# Shaping an antibody Fv against a DUF2158 protein

Our target is a DUF2158 domain-containing protein from Pseudomonadota.

Target sequence: MGIRENFKVGSKVVLNSGGPVMTVKSVESTPLSVRYWCQWFAGKKLEQGQFPQDSLEPVPEAGE

Starting Fv, with each chain numbered sequentially (H: marks heavy-chain residues, L: light-chain residues, and target residues have no prefix): VH: QVQLVQSGAEVKKPGSSVKVSCKSSGGSIGNVVISWVRQAPGQGLDWMGGIIPGSDNIAYAQKFQGRVTISADIFSNTAYMELNSLTSEDTAVYFCARLELGPSGEVSYVWGQGTTVTVSS VL: QSALTQPPAVSGTPGQRVTISCSGSDSTIGDNSVNWYQQFPGTAPKLLIYSNNRRPSVVPDRFSGSKSGTSASLAISGLQSEDEAEYYCAAVDDSLQDEVFGGGTQLTVL

The two are predicted to dock like this:
């Protein structure tokens, strides 16, 4: 079972545990792992962090 | 700044094995990807496999499956690649590389200097 | 035949803009991020572009990358003699679960 990129640059994602909607800025992909550099606003402050693929899920669509 | 220093050049006979080391200075290898890439004379780059040492997660390129063993020792901060059943087609420069994260989240790969392995009878 | 196809050579004159193409498939460039590497003779490769179009801070902004469909492109503007090198594209190939490199493109600055 291989690892593949679930999200693209520009995708909206959220941590599996919840929290703010984040935007994927860049993707680091190898056959062993996929990691995402994400940005989000905490109020007016731009925050960023790197997250492994398994910690992220897509943002639910508004109006489902 | 992280550096990768590889073991010295090797001359090997067909049928033998070679084990190349890749020592990281300036940062632990435990939670990074260490990749192995080789380049035959006048040829392009050829991915061999990689390891995440802390999780012992290892991947091998299909071309080398069964002949290559990749390992690491976190205490010595060193990764290893061993290639068995050598032929003259394995004459190449062997590189290791690791992911380097900058302070603003930019990405770069840090590469070792390369290890020349010559296979001749 | 490489899973990623690059022209074997391109050339340009100082000050010009050159592009280097990289053609793949859905399982490579289509579904996965593209990196570009620069390599001078006798040295290790150097990451030039990652995540299709991102540039490490040490790389001059005259280098840029793009991706469309199953193809990627590296552009070098304001070409300099120091840019004469071999250039490789790379991506994960989902069908193999390997990282694959293009065959390389030798850039000559005339």

Every structure here is computed, and every rise, fall or standstill in binding is an estimate rather than a measurement.

## The light chain at Glu5 and Val27

We begin in CDR-L1. Should L:Asn32→His be made, recognition of the target is predicted to deteriorate. In the parent, our best design so far, this asparagine rests against the target's Glu5. With histidine, the model cannot place the antibody with confidence, so we have no new contacts to inspect. Perhaps a rigid ring fits less easily beside Glu5 than a compact amide does. We keep the asparagine.

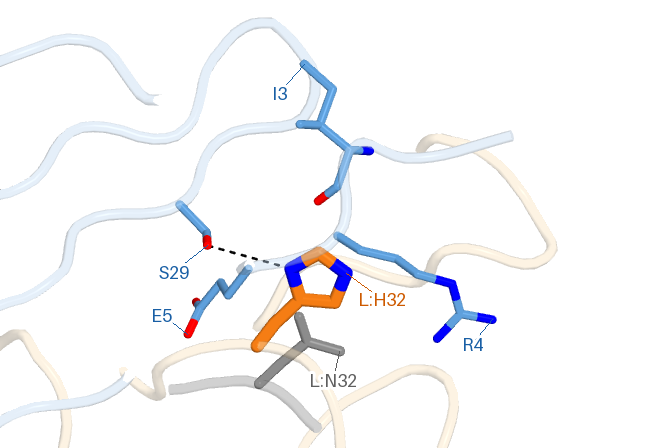
L:Asn32→His near the target's Ile3, Arg4, Glu5 and Ser29, with the old side chain gray, the new one orange and the target blue, as in all the close-ups. Here and below, any dashes link polar atoms that lie close in one sampled model; the text counts only contacts that most of the models share.

Next is CDR-L2, and here L:Ser51→Ala lowers predicted binding. The serine makes a hydrogen bond to the backbone of Val27, and the alanine variant has no dependable docking arrangement. Alanine is serine without the hydroxyl, so the natural inference is that this hydrogen bond matters. The parent stays as it is.

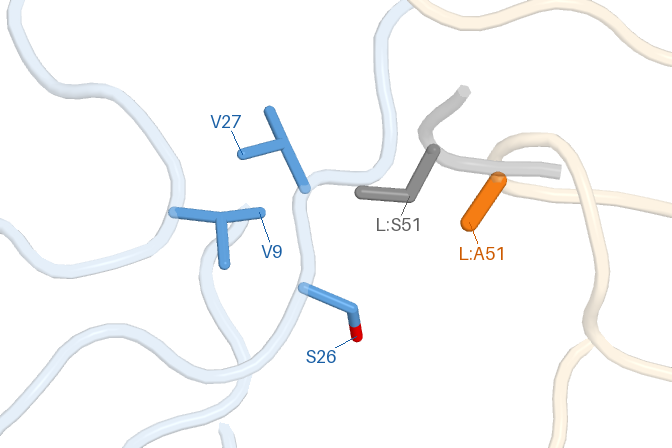
L:Ser51→Ala beside the target's Val9, Ser26 and Val27.

At the same position, the L:Ser51→Asn variant's engagement with the target likely intensifies. Asparagine keeps the hydrogen bond to the Val27 backbone and also reaches far enough to pack against Val9 and Val27. Contacts appear on the heavy chain too: H:Asn31 forms a backbone hydrogen bond with Arg35, H:Val33 meets Thr30, and H:Leu101 meets Trp37. Taking alanine and asparagine together, this site seems to want a hydrogen-bonding side chain and to have room for more than serine. This variant becomes the parent.

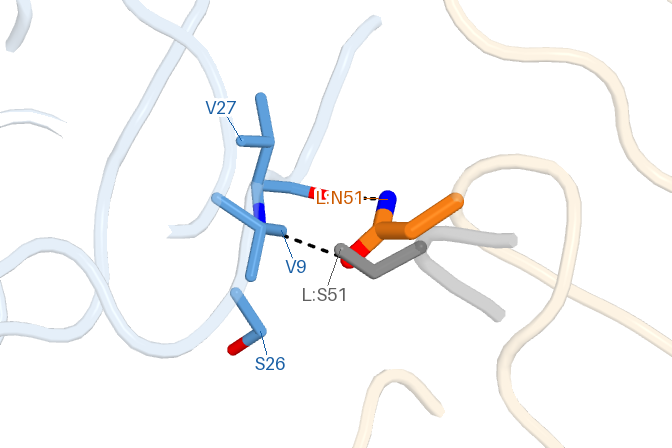
L:Ser51→Asn beside the target's Val9, Ser26 and Val27.

Back in CDR-L1, we try L:Ser33→Tyr, and the direction of predicted binding is steeply downward. The serine is hydrogen-bonded to Glu5 through both its backbone and its side chain. With tyrosine, the position of the Fv becomes uncertain. Tyrosine still has a hydroxyl, but carries it at the far end of a ring, probably too far out to do the same job. We leave the serine in place.

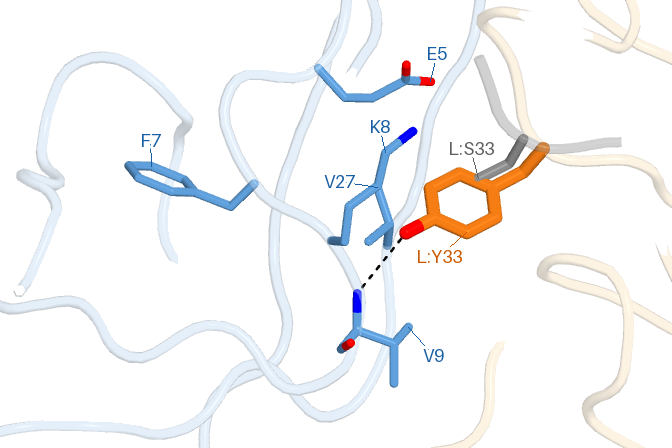
L:Ser33→Tyr with the target's Glu5, Phe7, Lys8, Val9 and Val27.

## The heavy chain and the Thr30–Leu32 stretch

Now we cross to CDR-H2. Relative to the parent, H:Asn57→Tyr greatly weakens the modelled association with the target. The asparagine hydrogen-bonds to the backbone of Leu32 and also lies against that residue. For the tyrosine variant, no trustworthy complex emerges. An aromatic ring might seem a good partner for a leucine, but the mutation removes the amide that reaches the backbone, and it adds considerable bulk. We discard it.

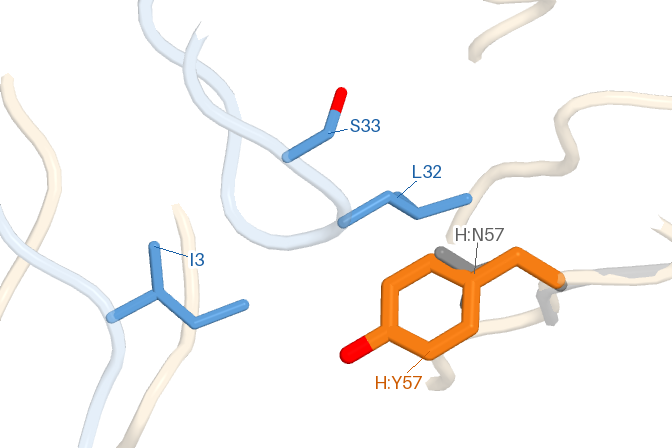
H:Asn57→Tyr laid onto the earlier design's pose, with the target's Ile3, Leu32 and Ser33.

Should H:Asn57→Phe be made instead, recognition is expected to deteriorate sharply. Again the asparagine's contacts with Leu32 give way to an unresolved binding mode. Since the ring fares badly with or without a hydroxyl, that group is unlikely to be the problem. The lost hydrogen bond, the extra size, or both could explain the pair, and the parent keeps its asparagine.

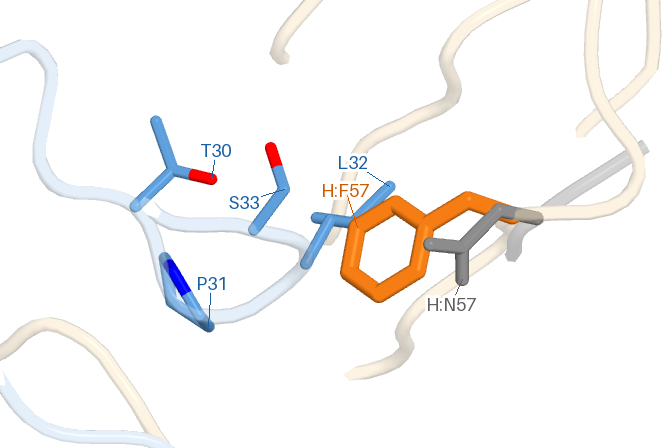
H:Asn57→Phe laid onto the earlier design's pose, with the target's Thr30, Pro31, Leu32 and Ser33.

We turn to CDR-H3, and here H:Glu106→Ser lowers computed binding by a wide margin. This glutamate has no persistent contact with the target, yet without it the model loses confidence in how the partners meet. The contacts do not explain the result. An effect on loop shape or overall charge is possible, but that is conjecture. The glutamate stays.

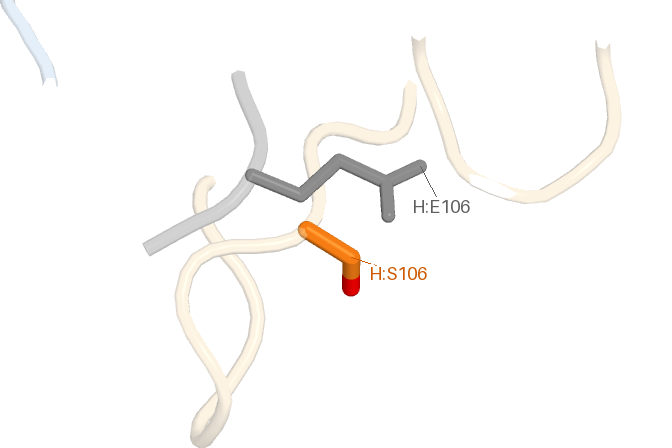
H:Glu106→Ser laid onto the earlier design's pose, with no target residue close enough to be drawn.

Returning to CDR-H2, the H:Ile52→Asp variant's engagement with the target likely fades, and severely. Isoleucine presses against Leu32, one hydrocarbon side chain on another, whereas the aspartate variant cannot be reliably positioned. Burying a carboxylate next to a leucine means stripping away its water while offering little in return, which plausibly accounts for the drop. We retain isoleucine.

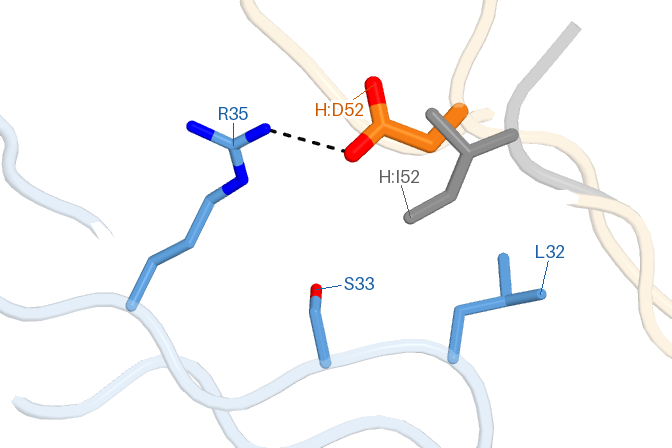
H:Ile52→Asp near the target's Leu32, Ser33 and Arg35.

For L:Val92→Thr, in CDR-L3, the predicted direction is strongly downward. The valine sits against Thr30 and Pro31, and with threonine the docking is left in doubt. Notice how small this mutation is: the two side chains have nearly the same shape, with a hydroxyl replacing a methyl. That points to polarity rather than size, and suggests that this patch needs a nonpolar partner. The parent is unchanged.

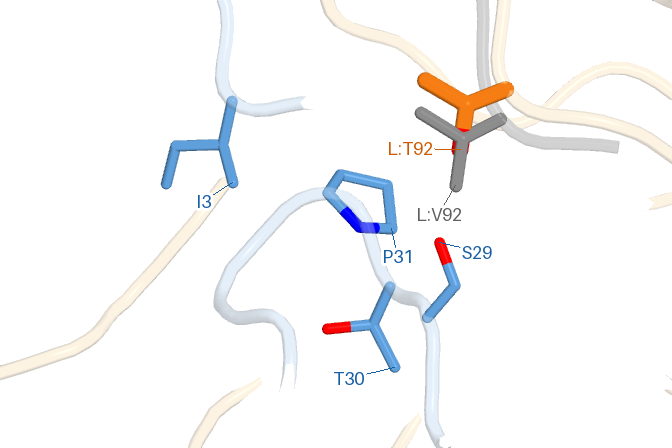
L:Val92→Thr laid onto the earlier design's pose, with the target's Ile3, Ser29, Thr30 and Pro31.

## The target's N-terminal segment

Two positions along, L:Asp94→Trp strengthens the predicted association relative to the parent. The aspartate formed a salt bridge with Arg4 in the starting design, but in the current parent it simply packs against that residue. Tryptophan lies against both Ile3 and Arg4, and its backbone hydrogen-bonds to the backbone of Gly2. Nearby, L:Asn32 gains packing against Glu5 and a hydrogen bond to its backbone.

Why might that help? A broad indole ring can cover the hydrocarbon of an isoleucine and the long side chain of an arginine together, so an acid is not the only sensible partner for a basic residue. We carry this variant forward as the parent, now with L:Asn51 and L:Trp94.

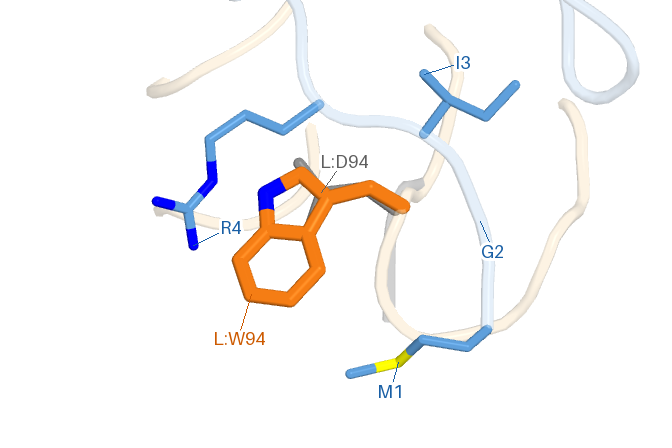
L:Asp94→Trp alongside the target's Met1, Gly2, Ile3 and Arg4.

Should L:Ser33→Arg be made, modelled recognition will deteriorate badly. Serine's hydrogen bonds to Glu5 are what we give up, and although arginine could in principle form a salt bridge with that glutamate, the model finds no convincing arrangement for the complex. Tyrosine and arginine differ in chemistry but are both far larger than serine, so a shortage of room is the simplest reading. Serine remains.

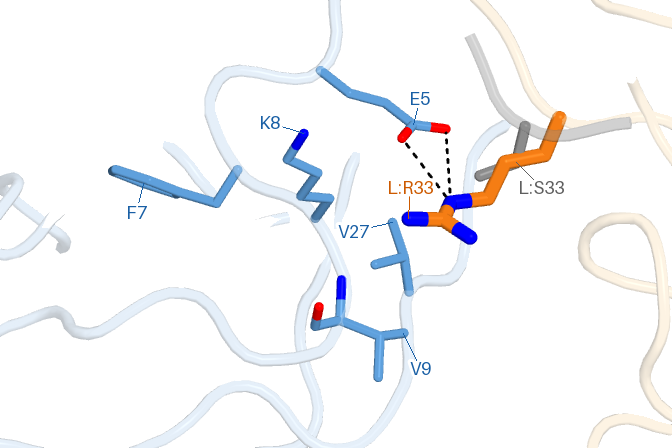
L:Ser33→Arg with the target's Glu5, Phe7, Lys8, Val9 and Val27.

## CDR-H3 and CDR-L3

We move to CDR-H3, and here H:Glu100→Asp keeps predicted binding about steady. The glutamate only grazes Glu28, and the shorter aspartate makes no lasting contact with the target. The charge is preserved and very little contact is lost, which fits a neutral result. With nothing gained, we stay with the parent.

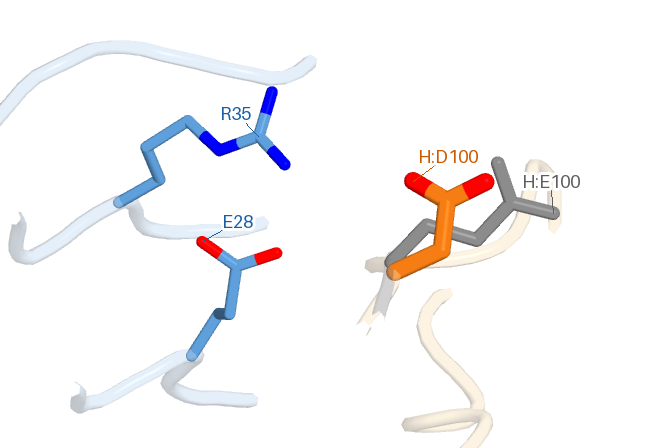
H:Glu100→Asp near the target's Glu28 and Arg35.

Further along that loop, the H:Ser104→Phe variant's engagement with the target likely remains steady. Both residues make the same hydrogen bond to Lys25 through their own backbone, and the ring adds no packing. A contact made by the main chain can survive a drastic change of side chain, as it appears to here. We do not adopt the mutation.

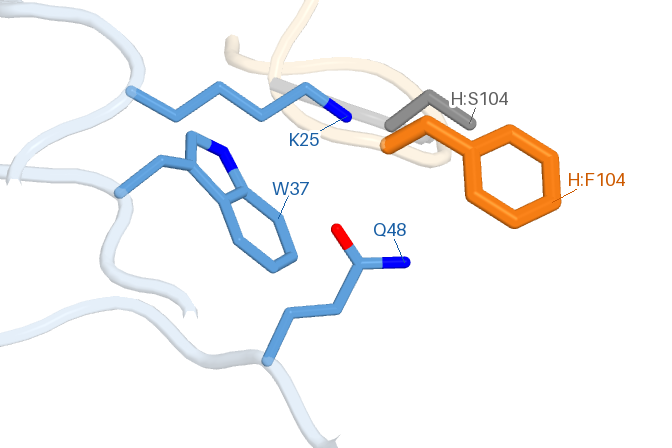
H:Ser104→Phe with the target's Lys25, Trp37 and Gln48.

In CDR-L3 we try L:Asp98→Leu, and computed binding heads far downward. The aspartate merely brushes Pro31, yet the leucine variant has no credible placement on the target. So faint a contact cannot explain so large a loss. The aspartate may help to shape its loop, though we cannot tell from these models. We keep it.

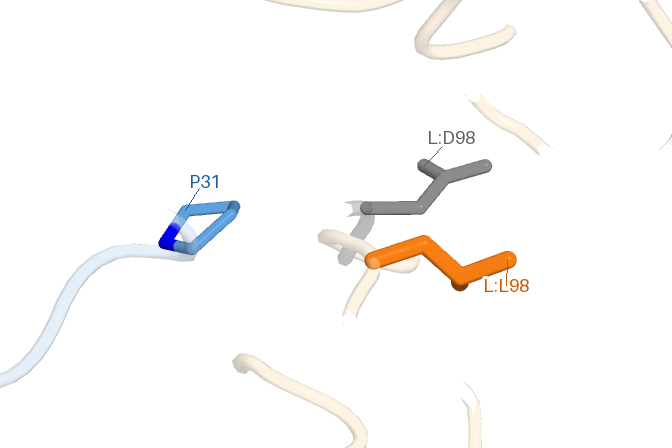
L:Asp98→Leu next to the target's Pro31.

Relative to the parent, H:Leu101→Phe in CDR-H3 strengthens the predicted association with the target. Leucine already packs against Glu28, Tyr36, Trp37 and Gln50. Phenylalanine keeps all of these and extends to Ser26, Val27 and Arg35. These residues lie in the target's strands, and a wide, flat ring probably covers that surface more fully than a branched chain can, with Trp37 as an aromatic neighbor. This variant becomes the parent.

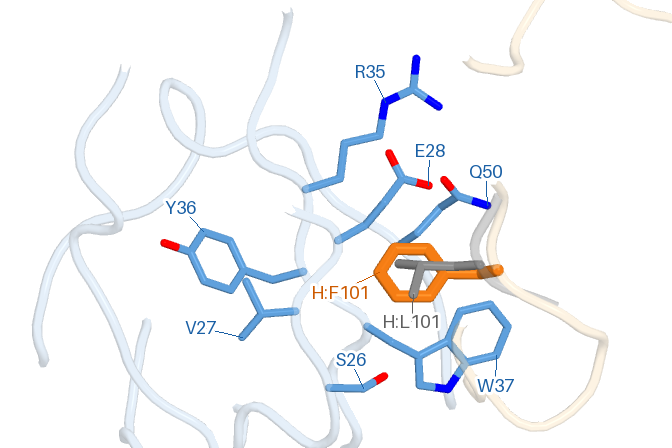
H:Leu101→Phe among the target's Ser26, Val27, Glu28, Arg35, Tyr36, Trp37 and Gln50.

## The whole interface

The best design overall combines L:Ser51→Asn, L:Asp94→Trp and H:Leu101→Phe. It is predicted to bind far better than the starting Fv, and its interface is modelled with confidence.

Final sequence: VH: QVQLVQSGAEVKKPGSSVKVSCKSSGGSIGNVVISWVRQAPGQGLDWMGGIIPGSDNIAYAQKFQGRVTISADIFSNTAYMELNSLTSEDTAVYFCARLEFGPSGEVSYVWGQGTTVTVSS VL: QSALTQPPAVSGTPGQRVTISCSGSDSTIGDNSVNWYQQFPGTAPKLLIYNNNRRPSVVPDRFSGSKSGTSASLAISGLQSEDEAEYYCAAVDWSLQDEVFGGGTQLTVL

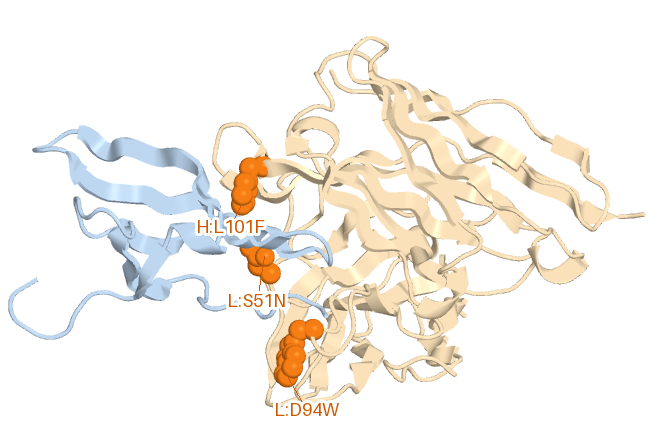
The whole final complex, with the target pale blue, the binder pale orange and the side chains that differ from the start as orange spheres.

So what does this target want from a binder? The predictions favor aromatic side chains at two sites: phenylalanine at H:101, on the strand surface around Trp37, and tryptophan at L:94, against Ile3 and Arg4. In the final model, Arg4 also has an acidic partner in L:Asp31.

Around Thr30, Pro31 and Leu32, they favor nonpolar packing from H:Ile52 and L:Val92, with H:Trp47 and H:Ala59 also in contact. At hydrogen-bonding sites they favor compact polar residues: L:Asn51 for the Val27 backbone, H:Asn57 for the Leu32 backbone, and L:Asn32 and L:Ser33 for Glu5. H:100 and H:104 each tolerate the one substitution tried, without benefit.

The predictions argue against bulky residues at L:33, rings at H:57 or L:32, loss of the polar group at L:51, and polar or charged groups at H:52 and L:92. They also favor leaving H:Glu106 and L:Asp98 alone, even though these make little or no contact with the target.